# Substitutions in an antibody Fv modelled against a bacterial carrier protein

A serine sits at the start of a helix in the target, the bacterial D-alanine--poly(phosphoribitol) ligase subunit 2. An aspartate precedes it in a loop, and several glutamates lie farther along the helix. The binder is an antibody Fv, made of VH and VL domains. All structures and binding effects described here are computed, not measured in a laboratory.

Target sequence: MADLSAVITGFIRENFIAGRSDVSIDPDESLIESGIMDSTGVLELVEYLESTFDIKVEDEELVPENLETVNNIITFLRAKGVA

Starting Fv: VH: DVQLQESGPSLVKPSQTLSLTCSVTGDSITRGMWSWIRKFPGNRLEYMGFVSKRGRKFYNPSLKSRISITRDTSKNQYYLDLNSVTTEDTATYYCANMGEGYWGQGTLVTVSA VL: DIVLTQSPATLSVTPGNSVSLSCRASQSIVHYLHWYQQKSHESPRLLIKYRSQSMSGIPSRFSGSGSGTDFTLSINSVETEDFGMYFCQQGFNRLLTFGGGTKLEIK

Co-folded model of the target and the binder:
Amino acid sequence: MADLSAVITGFIRENFIAGRSDVSIDPDESLIESGIMDSTGVLELVEYLESTFDIKVEDEELVPENLETVNNIITFLRAKGVA
Amino acid sequence: DVQLQESGPSLVKPSQTLSLTCSVTGDSITRGMWSWIRKFPGNRLEYMGFVSKRGRKFYNPSLKSRISITRDTSKNQYYLDLNSVTTEDTATYYCANMGEGYWGQGTLVTVSA
Amino acid sequence: DIVLTQSPATLSVTPGNSVSLSCRASQSIVHYLHWYQQKSHESPRLLIKYRSQSMSGIPSRFSGSGSGTDFTLSINSVETEDFGMYFCQQGFNRLLTFGGGTKLEIK
């Protein structure tokens, strides 16, 4: 049983928050506009998710409605068949 | 320690393809994002593109019809091909992992008849 | 493209004095602004990432500030090894862009 939120936020904390342990990640707030990660960081997250869940993300799926917030990413992963 | 080293010709004729190699030691090119950047005479820097750890590519739109970035993970090398060069492509070319701050020494490529 | 405008183009300073270098973006880039130093015949050296995070081994006299569109690199008590070119670079989007640079030279 995968906790998708924990997997996603764990990767973000390890790779982009860098010693700011007091930073909270709002699951409905833009990861880019909140200052948590830049657009190349979004690609790193996508490639992590591909390898972690053995899925393929097509280039046309790299859009804000799929990837801008933690909740967007969770919904997107579920649509790809990740439970 | 991570080291990047550019190699390739220092002189290329107009209309030919500029081809450069970046050799990486001390880290695997399957980890991180690996870029090409060039510096023109007059100190203007231009980002050319990257290859990601899983092999995805991004190219500067101003170069998209002419540029190709590829890699060979077995040699731990990645490459730049820039087609149809003109004298305006004369620059110092750098390979880099910009997120980590690793840069090669740079190689001057002159495009001249 | 996000245009970064650096000013002044050249800054002459006597060692020991402090200076500020400006970088202005054509749109908000939040805090995704990085600073590089490049000395003659050397590769760019990343000094500051994400506006204010110093890279390992960078002297404490270098600091960054700003947000949105207006960013500053400060150098307290300039030393002779600090002379050279300084570039800002935005990482807000995948098309990374650089400022035109500020040349820091001895007065």

Numbering is sequential along each chain. Binder residues carry the label VH or VL, and unlabelled residues belong to the target. Each variant is built on and compared with the template, the best design up to that point.

In the starting template, VH CDR-H1 and CDR-H2 face the helix running from Thr40 to Glu50. VL CDR-L1 and CDR-L3 cover the stretch from Ile32 to Ser39.

## VH F50N and VH S52G

Compared with the template, VH F50N with VH S52G is predicted to reduce affinity sharply. In CDR-H2, VH Phe50 rests against Leu43 and VH Ser52 hydrogen-bonds to Glu47. Asparagine offers little nonpolar surface to a leucine, and glycine has no hydroxyl. Either loss could matter, but the variant cannot be placed reliably on the target.

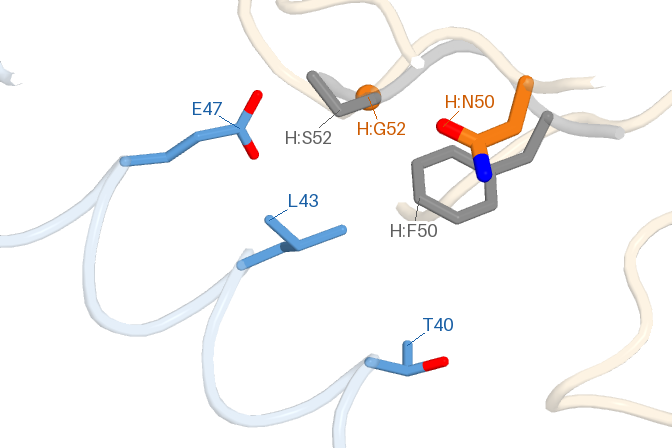
VH F50N and VH S52G near Leu43 and Glu47, with old side chains in gray, new ones in orange and target residues in blue. In every panel, a dashed line is a polar contact in that particular model; the description keeps to bonds found in a majority of the models.

## VL Y32F and VL N93S

In this binder, VL Y32F with VL N93S greatly reduces predicted binding. VL Tyr32 of CDR-L1 lies against the target loop and hydrogen-bonds to the backbone of Ile32, Ile36 and Met37, while VL Asn93 only grazes Ser39. Phenylalanine keeps the ring without its hydroxyl. No dependable complex emerges, and the effects of the substitutions cannot be separated.

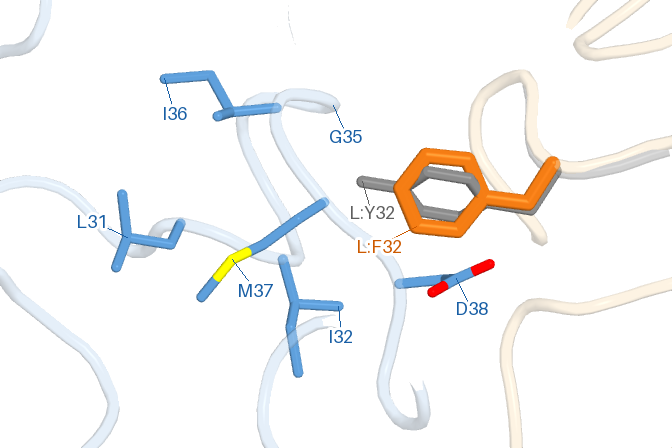
VL Y32F, laid onto the template's pose, beside Ile32, Ile36 and Met37.

## VH R56Y and VL Y50L

For modelled binding, VH R56Y with VL Y50L is strongly detrimental. VH Arg56 of CDR-H2 forms salt bridges with Glu47, Glu50 and Asp59 and a hydrogen bond to the Val57 backbone. VL Tyr50 of CDR-L2 merely brushes Asp38. The variant's position is uncertain, but removing a positive charge from an acidic cluster is the likelier cause.

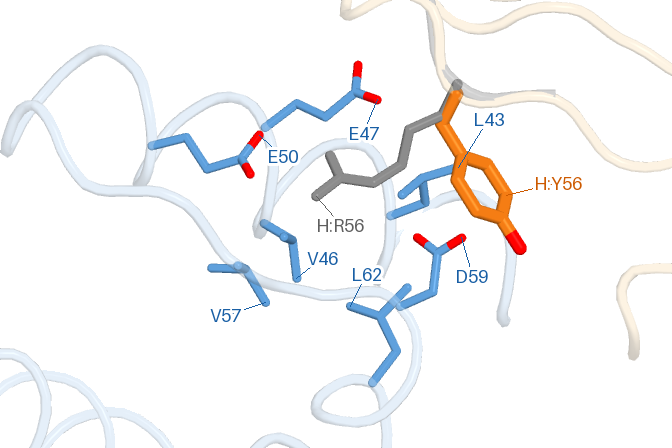
VH R56Y, laid onto the template's pose, among Glu47, Glu50 and Asp59.

## VL H31N and VL F92R

If VL H31N and VL F92R are introduced, binding is expected to improve. VL Asn31 keeps the histidine's hydrogen bond to the Gly35 backbone, though not its packing. In CDR-L3, VL Arg92 retains the phenylalanine's contact with Ile32 and the backbone hydrogen bond to Ser39, and adds a salt bridge with Glu33. VH Lys53 also pairs with Glu44.

Arginine plausibly suits this spot because its nonpolar stem can lie on an isoleucine while its charged tip reaches a glutamate. Both substitutions enter the template.

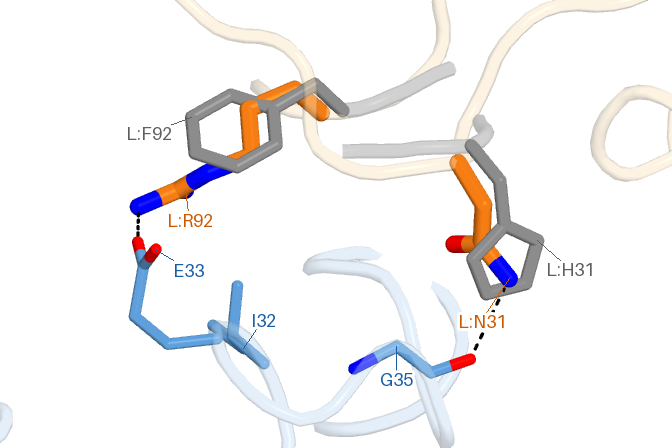
VL H31N and VL F92R beside Ile32, Glu33 and Gly35.

## VL Y32F and VL R92Y

If we introduce VL Y32F and VL R92Y, the prediction is looser binding. VL Phe32 keeps its packing but loses the tyrosine's hydrogen bonds to the loop. VL Tyr92 offers Glu33 a hydrogen bond in place of a salt bridge. VH Met33 also leaves Thr40, and VH Lys53 leaves Glu44, so the cost may be spread across the interface.

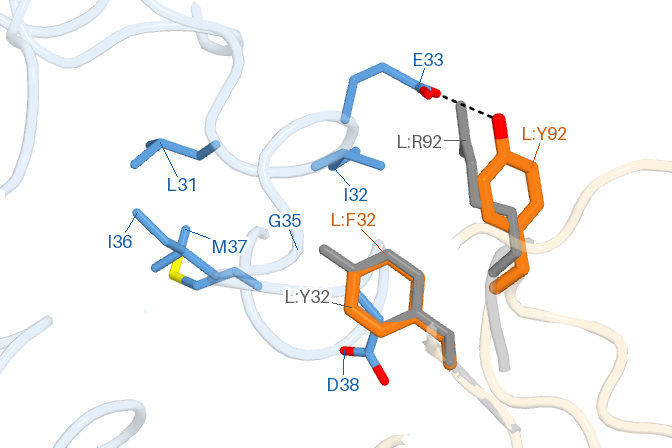
VL Y32F and VL R92Y against the stretch from Leu31 to Asp38.

## VH S52N and VH R56F

With VH S52N and VH R56F, the binder's computed hold loosens drastically. Asparagine alters the size and geometry of the group that bonds to Glu47. Phenylalanine might imitate the packing of VH Arg56 against Leu43, but cannot make its salt bridges. These explanations rest on the template, since the variant finds no credible placement.

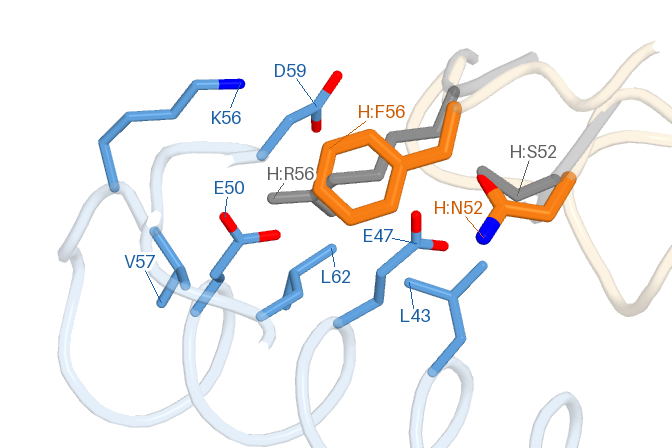
VH S52N and VH R56F, laid onto the template's pose, near Leu43, Glu47 and Asp59.

## VL Y32F and VL G91S

Relative to the template, VL Y32F with VL G91S is predicted to enhance affinity greatly. VL Gly91 of CDR-L3 hardly reaches Asp38 and Ser39. VL Ser91 fits against Asp38, hydrogen-bonds to it, and uses its own backbone to bond with Ser39. VL Phe32 again keeps its packing and gives up the hydrogen bonds.

Elsewhere, VH Gly32 gains a backbone hydrogen bond to Glu44, VH Met33 meets Ser39, and VH Ser52 meets Leu43. The salt bridges from VH Lys53 to Glu44 and VH Arg56 to Glu47 disappear, as does the bond from VL Arg92 to Ser39.

The serine's new bonds are an attractive explanation, though neither substitution is tested alone. The tyrosine hydroxyl is evidently dispensable in this setting. Both substitutions are carried forward.

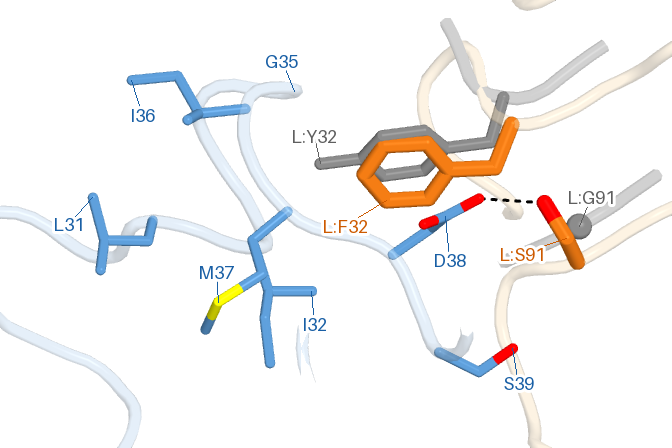
VL Y32F and VL G91S beside Met37, Asp38 and Ser39.

## VH R31Q and VL S91P

In this Fv, VH R31Q with VL S91P reduces modelled binding. VH Arg31 of CDR-H1 hydrogen-bonds to Asn15 and forms a salt bridge with Glu44, whereas glutamine makes no lasting contact. VL Pro91 preserves the backbone bonds to Ser39 but has no donor for Asp38. Both changes leave an acidic residue without a partner, which may explain the decline.

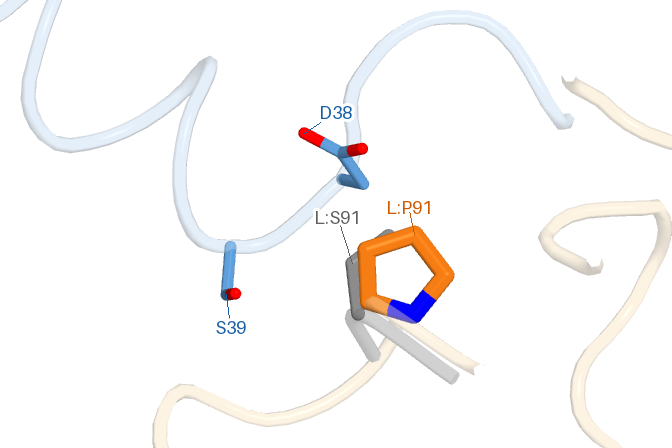
VL S91P next to Asp38 and Ser39.

## VH R54G and VL N93T

For predicted binding, VH R54G with VL N93T is roughly neutral. Glycine gives up the contacts of VH Arg54 with Glu47 and Glu50 in CDR-H2. VL Thr93 lies against Asp59, whereas the asparagine's backbone bonded to Ser39. The Fv sits differently on the target, so this is weak evidence that the lost contacts are unimportant. The template is retained.

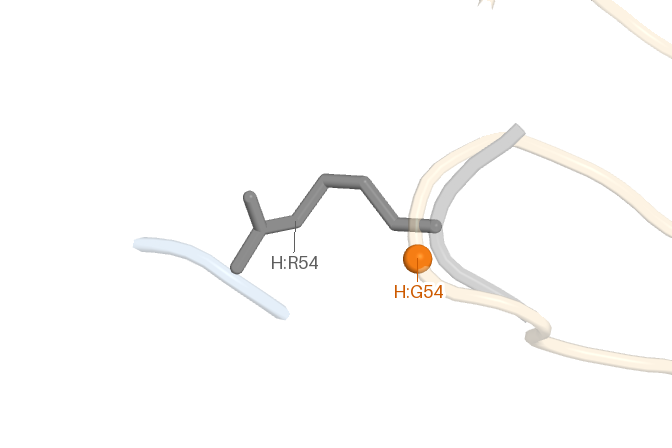
VH R54G, with the template laid onto the new pose and no target residue close enough to draw.

## VH K57S and VL Q53V

If VH K57S and VL Q53V are introduced, binding is expected to stay about the same. VH Lys57 of CDR-H2 only skims Asp59, and its replacement makes no steady contact. Neither glutamine nor valine at VL position 53 in CDR-L2 engages the target. These positions seem too peripheral to matter much, and the template stays.

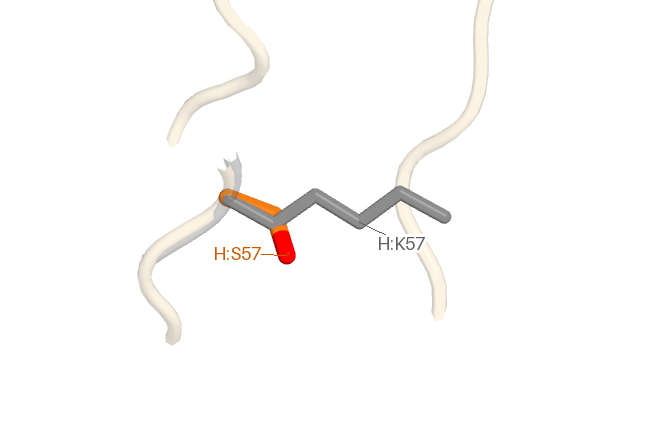
VH K57S, with no target residue close enough to draw.

## VL S91R and VL R94L

On introducing VL S91R and VL R94L, we see looser binding in the model. VL Arg91 forms a salt bridge with Asp38 but keeps only part of the bonding to Ser39. VL Leu94 settles against Ser39, which the arginine scarcely reached. VH Gly32, VH Met33 and VH Ser52 lose their contacts with Glu44, Ser39 and Leu43, respectively. A new salt bridge may not repay a disturbed fit.

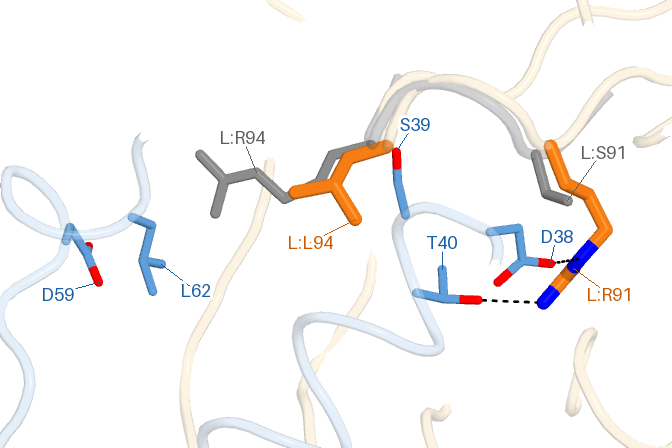
VL S91R and VL R94L near Asp38, Ser39 and Asp59.

## VH R31Y and VL F32I

With VH R31Y and VL F32I, the predicted hold on the target loosens. VH Tyr31 rests on Phe11, abandoning the arginine's bonds to Asn15 and Glu44. VL Ile32 still reaches the target's Ile32 and Asp38 but not Gly35 or Met37, and the Fv shifts. A branched side chain probably covers this loop less well than a flat ring.

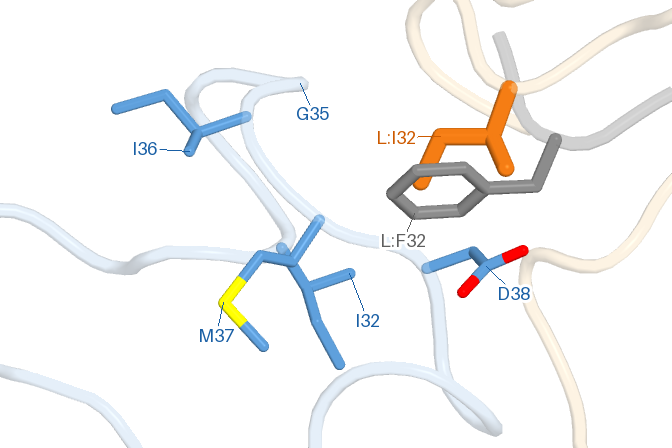
VL F32I beside the target's Ile32, Gly35, Met37 and Asp38.

## VH R56Y and VL S91Y

Against the template, VH R56Y with VL S91Y is predicted to reduce affinity severely. One tyrosine removes the charge that pairs with Glu50 and Asp59. The other puts a large ring where serine fits closely against Asp38. Lost attraction and crowding are both plausible, but the variant yields no trustworthy structure to distinguish them.

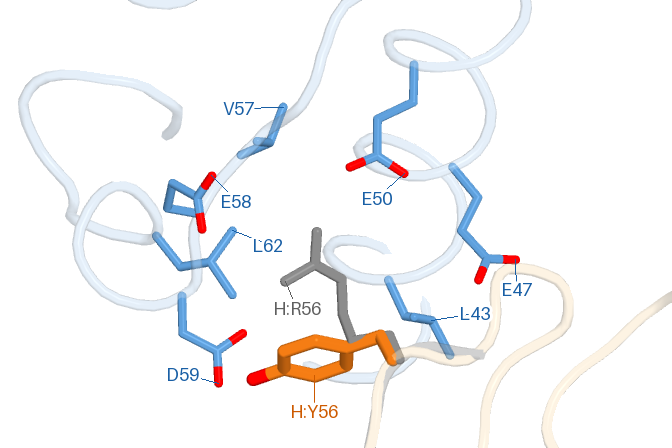
VH R56Y, laid onto the template's pose, near Glu50, Val57 and Asp59.

## VL V30F and VL F32L

In this binder, VL V30F with VL F32L lowers computed binding. In CDR-L1, VL Phe30 adds contact with Ile32 to the valine's contact with Glu33. VL Leu32, however, touches only Asp38, losing Ile32, Gly35 and Met37. A ring at the neighbouring position apparently cannot stand in for one lying directly on the loop.

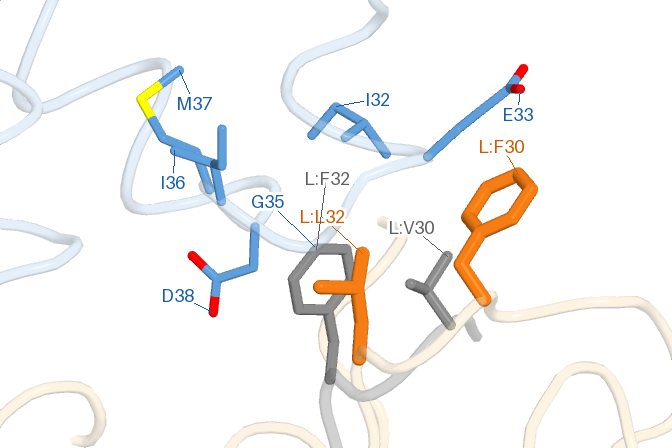
VL V30F and VL F32L along the stretch from Ile32 to Asp38.

## VH R31Q and VH R56K

For expected binding, VH R31Q with VH R56K is detrimental. VH Gln31 loses Glu44 and only grazes Asn15. VH Lys56 keeps a positive charge yet merely brushes Glu47, without the arginine's bonds to Glu50, Asp59 and Val57. The Fv adopts a different pose. Arginine's broad guanidinium group may bridge acceptors that lysine's compact amino group cannot.

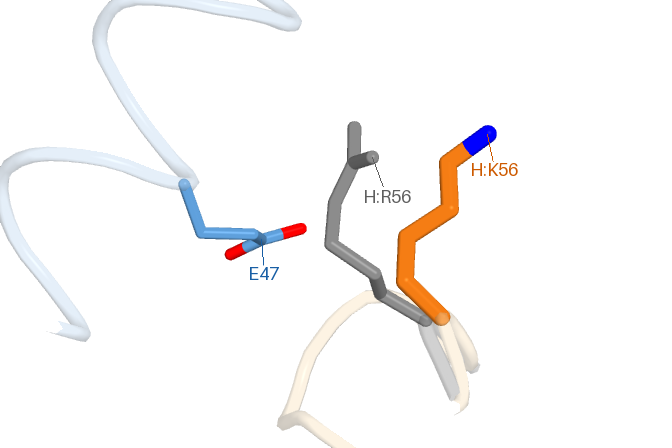
VH R56K near Glu47, with the template laid onto the new pose.

## VH R56L and VL F32A

If VH R56L and VL F32A are introduced, binding is predicted to weaken greatly. VH Leu56 leans on Leu43 but makes no salt bridges, and VL Ala32 reaches only Asp38. VL Asn31 and VL Arg92 gain hydrogen bonds to the backbone of Gly35 and Ile32, respectively. These seem poor compensation for losses on both sides of the site.

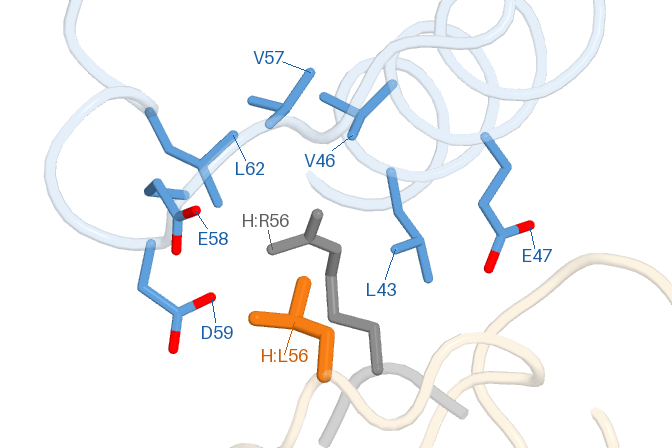
VH R56L near Leu43, Val57 and Asp59.

## VH S52G and VL S91D

If we introduce VH S52G and VL S91D, the model gives much looser binding. Glycine removes the side chain that touches Leu43 and bonds to Glu47. Aspartate replaces a donor to Asp38 with a like charge, which probably repels it. The variant has no convincing placement in which to check either idea.

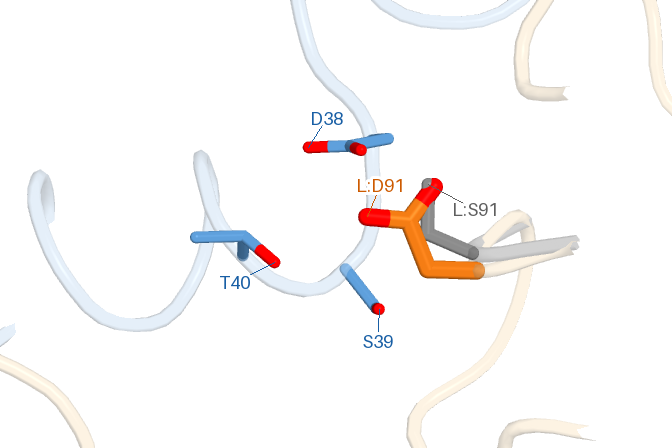
VL S91D, laid onto the template's pose, beside Asp38 and Ser39.

## VL F32W and VL R94K

With VL F32W and VL R94K, the modelled hold loosens. VL Trp32 keeps Gly35, Met37 and Asp38 but trades Ile32 for Ile36. VL Lys94, like the arginine, is only marginally in contact, and VH Arg56 gains Leu62. The contacts do not clearly explain the decline, although the larger ring may fit less well.

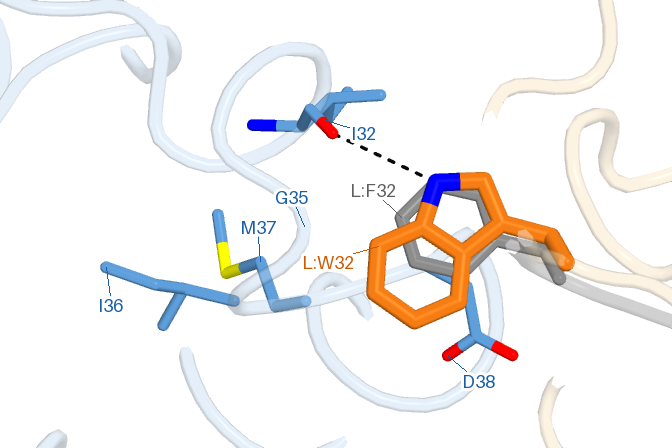
VL F32W against Gly35, Ile36, Met37 and Asp38.

## The resulting Fv

The best design carries VL H31N, Y32F, G91S and F92R, with VH unchanged. It is predicted to bind far better than the starting Fv, and its interface is modelled with confidence.

Final Fv: VH: DVQLQESGPSLVKPSQTLSLTCSVTGDSITRGMWSWIRKFPGNRLEYMGFVSKRGRKFYNPSLKSRISITRDTSKNQYYLDLNSVTTEDTATYYCANMGEGYWGQGTLVTVSA VL: DIVLTQSPATLSVTPGNSVSLSCRASQSIVNFLHWYQQKSHESPRLLIKYRSQSMSGIPSRFSGSGSGTDFTLSINSVETEDFGMYFCQQSRNRLLTFGGGTKLEIK

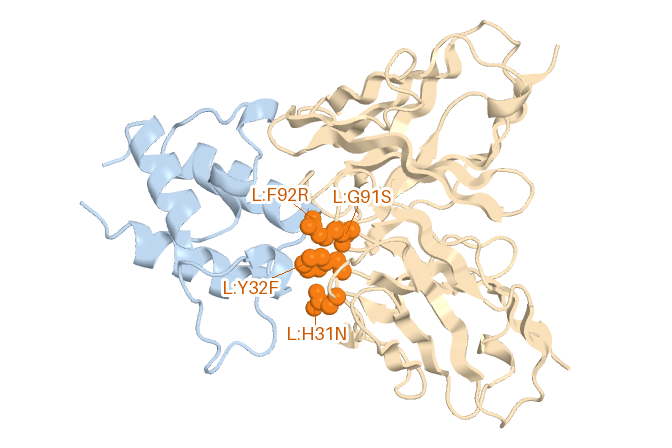
The final complex, with the target in pale blue, the binder in pale orange and side chains that differ from the start as orange spheres.

## What the target asks of a binder

Because every variant pairs substitutions, preferences at single positions remain inferences. Around the target loop, the predictions favor phenylalanine at VL 32, spanning Ile32, Gly35, Met37 and Asp38. They favor a small donor, serine, at VL 91 for Asp38 and Ser39, and arginine at VL 92 for Ile32 and Glu33.

On the acidic side, they favor arginine at VH 31 for Asn15 and Glu44, and at VH 56 for Glu50, Asp59 and the Val57 backbone. Between these, VH Phe50 covers Leu43 and VH Ser52 bonds to Glu47. VH 57 and VL 53 appear tolerant.

The predictions argue against aliphatic residues or tryptophan at VL 32, against proline, bulk or negative charge at VL 91, and against replacing VH Ser52, VH Arg31 or VH Arg56. They favor a flat ring on the loop, serines where the fit is close, and arginines directed at the surrounding carboxylates.